# Side-chain swaps in a minibinder against a TfoX N-terminal domain-containing protein

The target is a TfoX N-terminal domain-containing protein from Steroidobacter agaridevorans.

Target sequence: MTRRTSKQDEFVEFVLEQMASAGQVRARRMFGGYGIYLAEHFVAIILNEKLFLKTDDSTQPEFEARGLKPLVFRMKTKQIPARYFEAPPEVFDDPEEMTRWLQLARTAAVRAKQDRKVRRAVEARSRGHKS

Starting binder and first baseline: SLEKKFEKIKKVLVQEFDPEEIFEIKEIYKKKDKKKQKKVTNRVLSFFPGNEELFKKPIKEFLNSPEFSSVELVAAGESQ

Computed backbone of the complex, before any changes:
Amino acid sequence: MTRRTSKQDEFVEFVLEQMASAGQVRARRMFGGYGIYLAEHFVAIILNEKLFLKTDDSTQPEFEARGLKPLVFRMKTKQIPARYFEAPPEVFDDPEEMTRWLQLARTAAVRAKQDRKVRRAVEARSRGHKS
Amino acid sequence: SLEKKFEKIKKVLVQEFDPEEIFEIKEIYKKKDKKKQKKVTNRVLSFFPGNEELFKKPIKEFLNSPEFSSVELVAAGESQ
Repeated sequence: MTRRTSKQDEFVEFVLEQMASAGQVRARRMFGGYGIYLAEHFVAIILNEKLFLKTDDSTQPEFEARGLKPLVFRMKTKQIPARYFEAPPEVFDDPEEMTRWLQLARTAAVRAKQDRKVRRAVEARSRGHKS
Repeated sequence: SLEKKFEKIKKVLVQEFDPEEIFEIKEIYKKKDKKKQKKVTNRVLSFFPGNEELFKKPIKEFLNSPEFSSVELVAAGESQ
């Protein structure tokens, strides 16, 4: 008995194909959609047949200037913006554009990881963990 | 109050943790992996320096709450 592929699964397959030239790309189910990794970096989320790319303070203005909207966490009655924004539509028509925008997301992910490393190092020294 | 502490914990989770990490924390608490739960609690607690005693129990309570376990992602403008 064969289950039909959902429209979201078909969209994920298409997106992964568009991303193929950017590097080692894989998808993992999460949050009712998919998370996308480029090598070891989590860089994108697919939800409701839309692609959202990771941002940080440095890259976010370019997304906002284009009117691209964020994902939000919904917790009880509050909605809190996540640092993931709609991909520009040209990524779906042009693999070179997908690669460019995906590299922006990778840069954001790398910066976030580096910031966490620095904070942990500072905390370890300030708390006297050796003593 | 407890509710004000929960709001501060939510803010930390969204600002300092990526959605992927939030998903992992949900899985850790769903599977009741006590060793990993302790690591998560300590990591969240590290964002409250000087206030660890005040936030340790509230962090444990929030991460075990239905409010946290039901956290979802939605596209902006689809909240109606």

All structures and binding outcomes here are computer predictions, not measurements.

## Design 1: Glu7→Leu, Pro19→Ile, Glu67→Tyr

Introduced into the binder, these swaps are predicted to impair binding severely. In the baseline, Glu7 forms a salt bridge with target Lys78, Glu67 leans on target Lys76, and Pro19, in helix 2, nestles against target Ile45, Phe73 and Tyr84. The variant cannot be placed reliably, so the cause stays open.

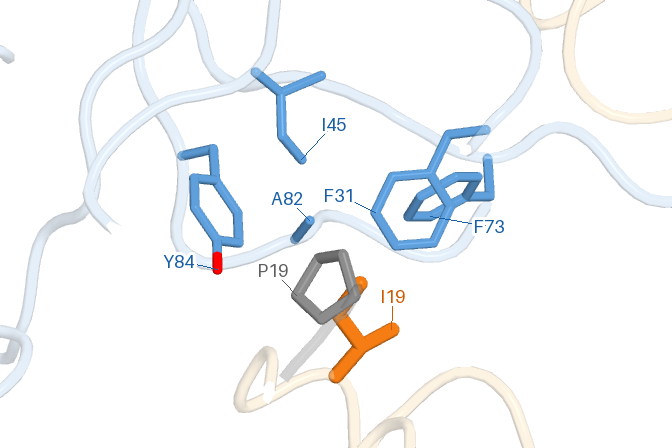
Pro19→Ile, with the old side chain gray, the new one orange, and target residues including Ile45, Phe73 and Tyr84 blue. In every panel, a dashed line is a polar contact in that particular model; the text follows the consensus of the predictions, so the two can differ.

## Design 2: Glu20→Trp, Glu67→Asp, Leu73→Lys

With these swaps, the target is expected to find the binder a far looser partner. The binder shifts, and Trp20 meets target Met30, Phe42 and Ile45 without Glu20's hydrogen bond to target Tyr37. Asp67 loses contact. Lys73, in the binder's strand, abandons target Phe31, Leu71 and Phe73, an oily patch that probably disfavors a charge.

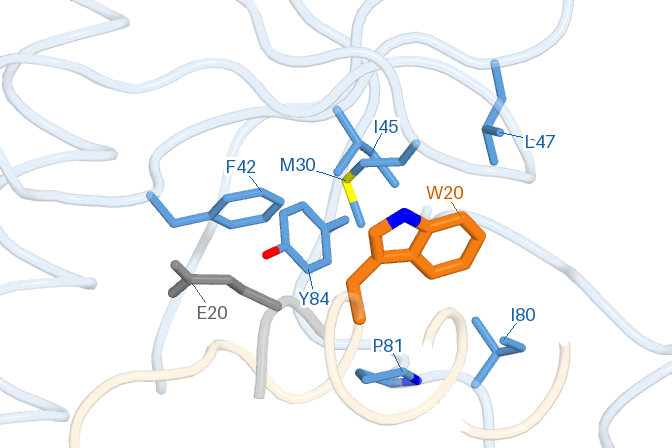
Glu20→Trp near target Met30, Phe42 and Ile45.

## Design 3: Glu24→Leu, Lys26→Phe, Ser46→Tyr

The prediction for this trio is a large setback. Leucine cannot replace Glu24's salt bridge to target Arg28, while Lys26 and Ser46 only graze target Phe31 and Glu123, respectively, in the baseline. No dependable binding arrangement emerges to explain the result.

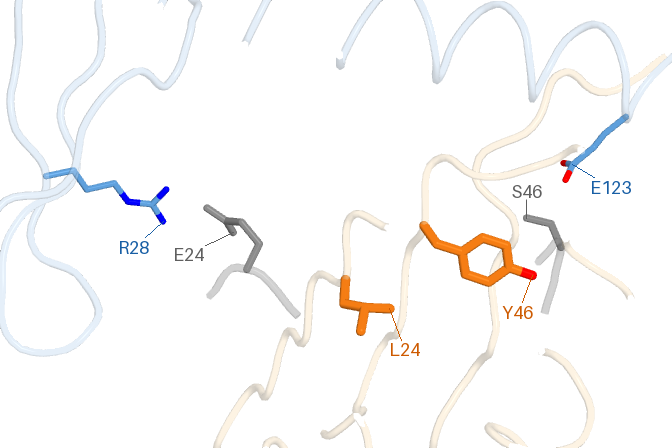
Glu24→Leu and Ser46→Tyr, laid onto the baseline's pose, with target Arg28 and Glu123.

## Design 4: Glu7→Lys, Val74→Ile

This pair is predicted to bind on par with the baseline, and is not kept. Lys7 gives up the salt bridge to target Lys78, suggesting that link is dispensable. Ile74 preserves the strand's backbone hydrogen bond to target Val72 and packs against both that residue and target Arg74.

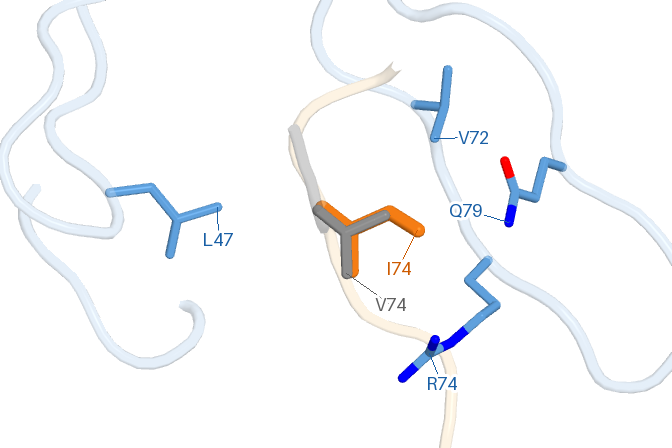
Val74→Ile beside target Val72 and Arg74.

## Design 5: Glu52→Arg, Leu73→Phe

Together, these swaps impair predicted binding. Arg52 forfeits a salt bridge to target Arg127. Binder Phe73 touches the same residues as leucine, but binder Pro19, Ile22 and Phe23 each lose a contact, so the larger ring may be nudging helix 2 aside.

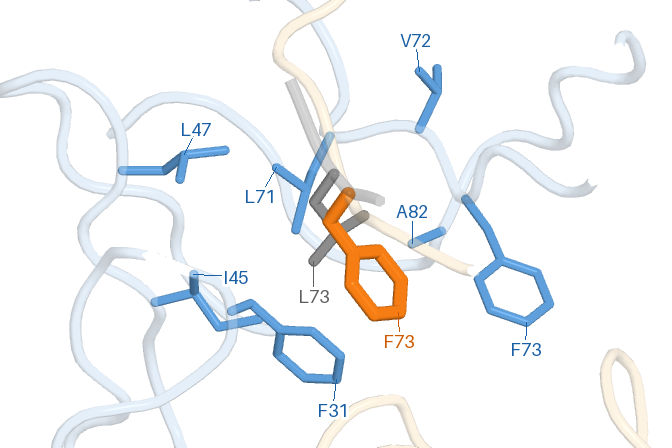
Leu73→Phe among target Phe31, Leu71 and Phe73.

## Design 6: Val71→Ile, Ala75→Pro

The target is expected to find this design a tighter partner, and it becomes the baseline. Ile71, just before the strand, keeps target Phe73 but lets go of target Met75. Pro75 adds target Leu71 to alanine's contact with target Phe52; its ring may fill that hydrophobic spot while stiffening the backbone. Neither swap can be credited alone. Binder Glu7's salt bridge disappears, again looking optional.

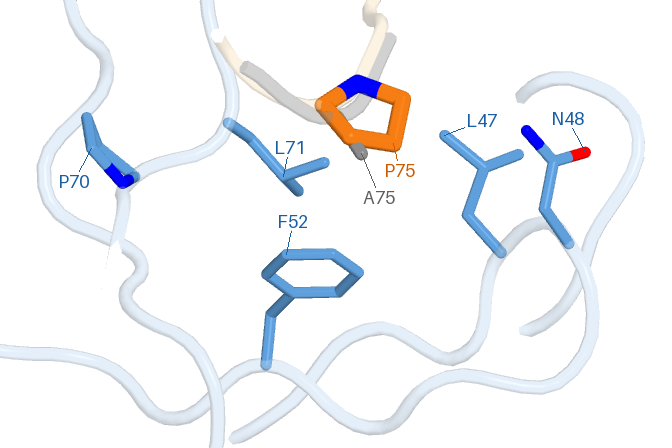
Ala75→Pro against target Phe52 and Leu71.

## Design 7: Lys10→Phe, Ala76→Ser

The computed verdict on this pair is a neutral change, so the baseline stands. In helix 1, Phe10 extends lysine's contact with target Met75 to Phe73, Lys78 and Ile80. Ser76 keeps the backbone hydrogen bond to target Pro70 and adds another from its hydroxyl. Binder Asp18, however, loses its polar links to target Lys54 and Tyr84, possibly offsetting the gains.

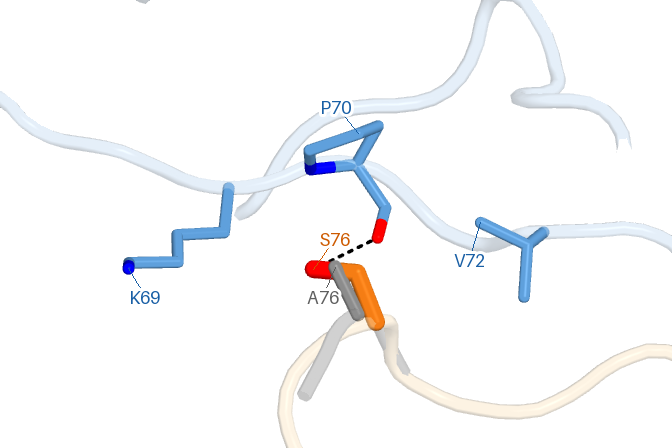
Ala76→Ser beside target Pro70.

## Design 8: Asp18→Tyr, Glu20→Lys, Phe23→Ile

This combination is predicted to bind far more poorly than the baseline. Tyr18, in the loop before helix 2, trades aspartate's salt bridge to target Lys54 and hydrogen bond to target Tyr84 for packing on target Phe42. Lys20 leaves target Tyr37 and Phe42 for Met30. Of Phe23's partners, target Arg28, Met30 and Phe31, Ile23 retains only the last. The binder shifts, plausibly because several anchors go at once.

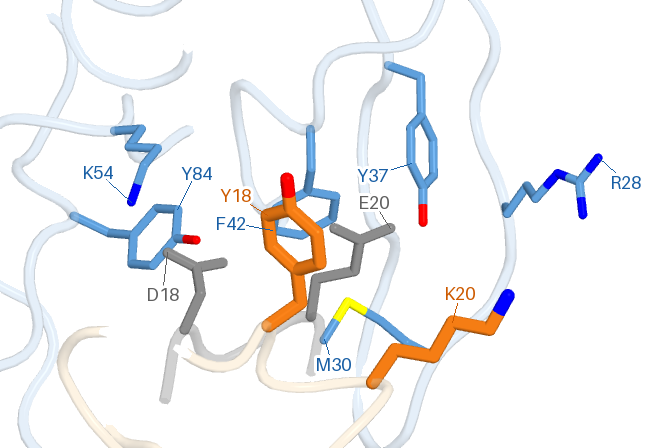
Asp18→Tyr and Glu20→Lys with target Met30, Tyr37, Phe42, Lys54 and Tyr84.

## Design 9: Ile22→Leu, Glu72→Lys, Pro75→Trp

Built into the binder, these swaps weaken modelled binding. Leu22 holds target Phe73 but loses target Phe31. Lys72 keeps its backbone hydrogen bond to target Arg74 while bringing a like charge close to it. Trp75 spreads over target Lys50, Phe52, Lys69 and Glu86 but drops Leu71, so broader contact need not mean a better fit.

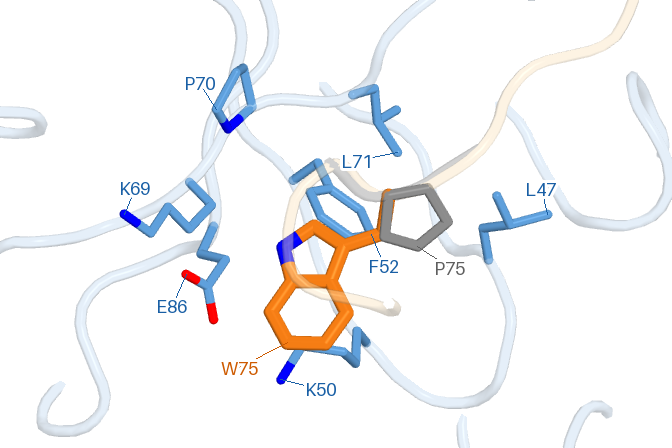
Pro75→Trp with target Lys50, Phe52, Lys69 and Glu86.

## Design 10: Lys10→Arg, Glu72→Pro, Leu73→Met

The target is predicted to find this design a much looser partner. The contacts do not explain why: Arg10 still meets target Met75, Pro72 still hydrogen-bonds to target Arg74's backbone, and Met73 adds target Ile45 to leucine's partners. Proline may strain the strand, or flexible methionine may fit less snugly.

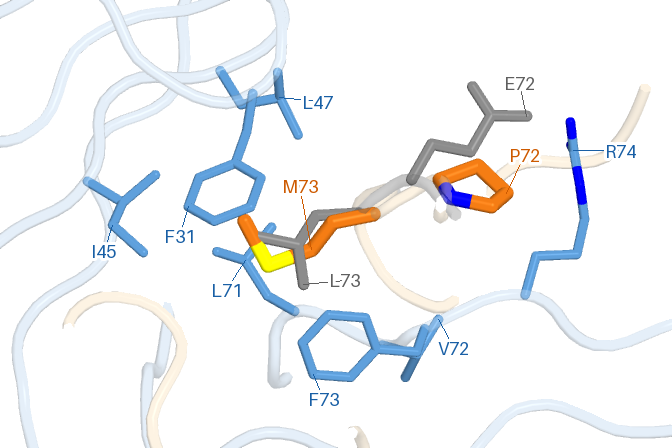
Leu73→Met and Glu72→Pro near target Phe31, Ile45, Leu71, Phe73 and Arg74.

## Design 11: Glu20→Lys, Glu72→Asp, Leu73→Gln

These swaps add up to a large predicted setback. Asp72 makes a salt bridge with target Arg74, but Lys20, though still against target Tyr37 and Phe42, loses the hydrogen bond to the tyrosine. Gln73 puts a polar amide into leucine's hydrophobic patch, probably at a cost, and binder Ile22 and Phe23 each shed a contact.

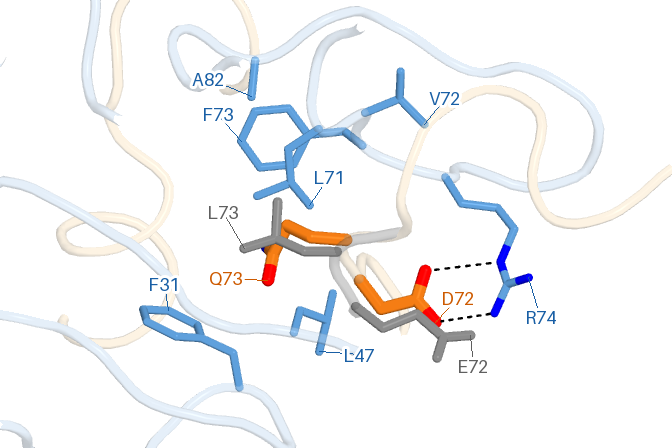
Leu73→Gln and Glu72→Asp near target Phe31, Leu71, Phe73 and Arg74.

## Design 12: Asp18→Glu, Ser46→Arg

This pair is expected to bind much less well than the baseline. Arg46 finds no lasting partner. Glu18 forms salt bridges with target Lys54 and Arg116 but leaves target Tyr84, and binder Glu20 loses its hydrogen bond to target Tyr37. Position 18 may need aspartate's short reach as well as its charge.

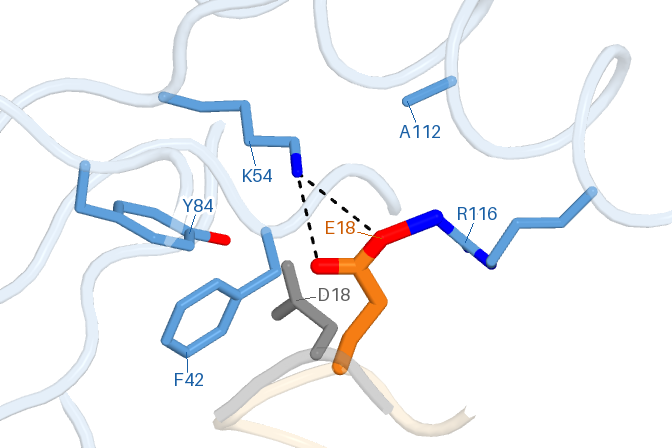
Asp18→Glu with target Lys54, Tyr84 and Arg116.

## Design 13: Val14→Phe, Phe23→Gln, Lys26→Ser

When introduced together, these swaps are predicted to impair binding. Phe14, in helix 1, reaches only valine's existing partners, target Phe73, Met75 and Ile80. Gln23 merely brushes target Met30 and Phe31, and Ser26 makes no stable contact. Losing the aromatic packing at 23 may contribute, as may the loss of binder Asp18's polar links.

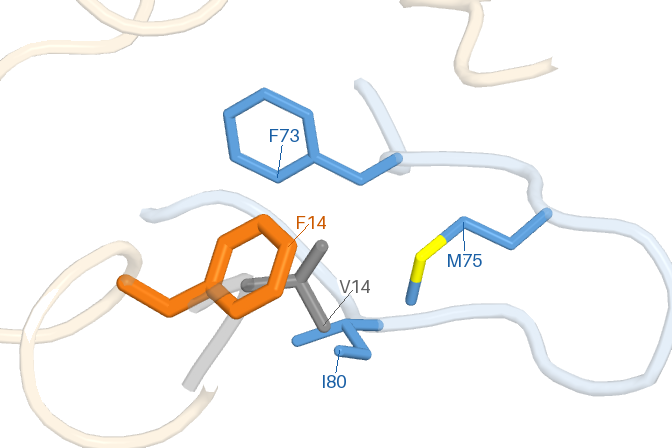
Val14→Phe against target Phe73, Met75 and Ile80.

## Design 14: Asp18→Asn, Glu21→Asp

With this pair, the target is modelled as holding the binder far more loosely. Asp21 gives up only a glancing contact with target Arg116. Asn18, similar to aspartate in size but uncharged, loses target Lys54 and Tyr84, and binder Glu20 stops packing on target Tyr37 and Phe42. The charge at 18 probably helps seat this region.

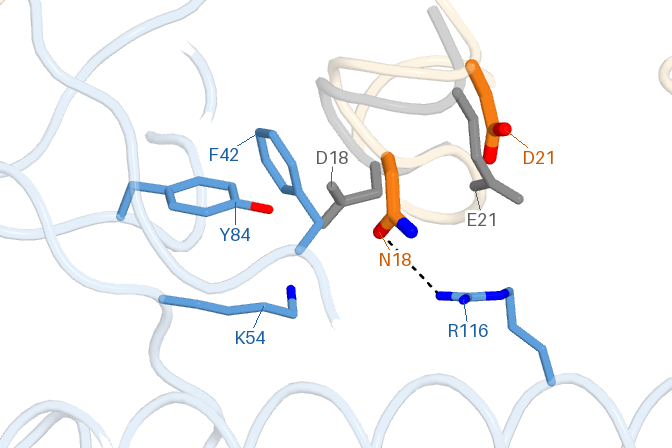
Asp18→Asn and Glu21→Asp with target Lys54, Tyr84 and Arg116.

## Design 15: Asp18→Ile, Phe23→Val, Glu24→Asn

The forecast for this trio is a setback. The binder shifts, and Ile18 rests on target Tyr37 and Phe42 in place of Lys54 and Tyr84. Val23 reaches only target Phe31, and Asn24 loses the salt bridge to target Arg28. The new hydrophobic contact apparently cannot make up for these losses.

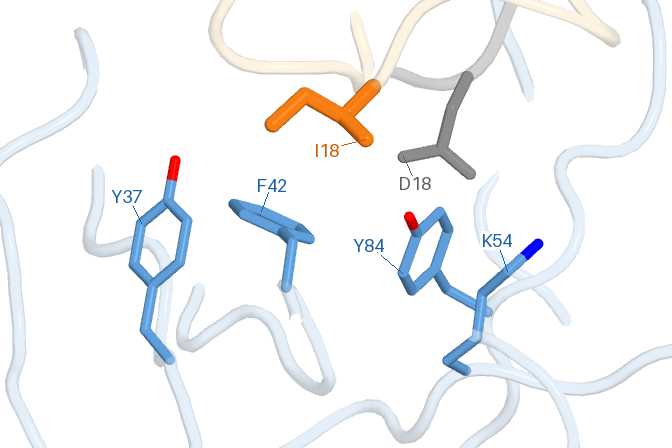
Asp18→Ile with target Tyr37, Phe42, Lys54 and Tyr84.

## Design 16: Lys10→Phe, Glu16→Lys, Ala76→Ser

This design is predicted to bind better than the baseline, and replaces it. Phe10 lies across target Phe73, Arg74, Met75, Lys78 and Ile80, and Ser76 again adds a hydrogen bond to target Pro70. Only Glu16→Lys separates it from design 7, so that swap appears to tip the balance in this background. Its own contacts do not show why: Lys16 loses the salt bridge to target Arg119 and gains no partner. The effect may be indirect, since binder Asp18 now keeps its polar links.

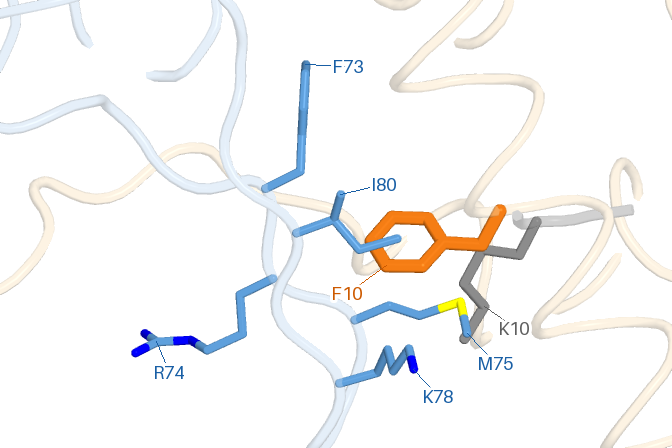
Lys10→Phe against target Phe73, Arg74, Met75, Lys78 and Ile80.

## The final design

Design 16 is the best overall, carrying Lys10→Phe, Glu16→Lys, Val71→Ile, Ala75→Pro and Ala76→Ser. Its modelled interface is confident, and it is predicted to bind far better than the starting binder.

Final sequence: SLEKKFEKIFKVLVQKFDPEEIFEIKEIYKKKDKKKQKKVTNRVLSFFPGNEELFKKPIKEFLNSPEFSSIELVPSGESQ

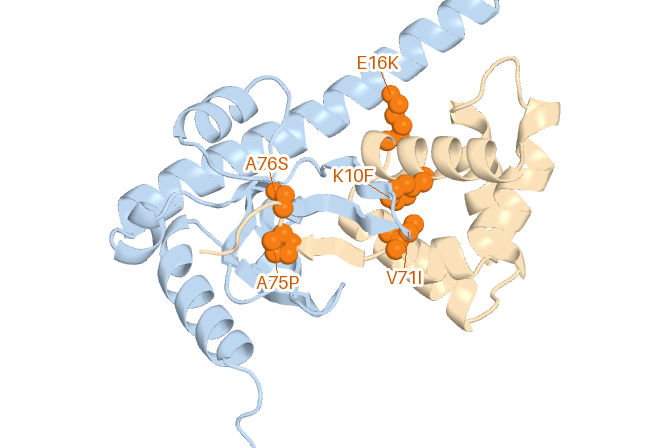
The final complex, with the target pale blue, the binder pale orange, and side chains that differ from the start as orange spheres.

## What this target wants

The predictions favor hydrophobic cover around target Phe31, Phe73, Met75 and Ile80, supplied by binder Phe10, Val14, Pro19, Ile22, Phe23, Ile71 and Leu73. They also favor backbone hydrogen bonds from binder positions 72, 74 and 76 to target Arg74, Val72 and Pro70, with compact Pro75 against target Phe52. Position 74 tolerates valine or isoleucine, and serine at 76 offers an extra hydrogen bond.

The preferred polar anchors are acidic: binder Asp18 for target Lys54 and Tyr84, Glu20 for target Tyr37, Glu24 for target Arg28, and Glu72 for target Arg74. The salt bridges from binder positions 7 and 16 appear expendable.

The predictions disfavor replacing binder Asp18, Glu20, Phe23 or Leu73, even with close relatives where those are tried, and placing lysine or proline at 72 or tryptophan at 75. Each of these swaps comes with others, so the individual preferences remain inferences.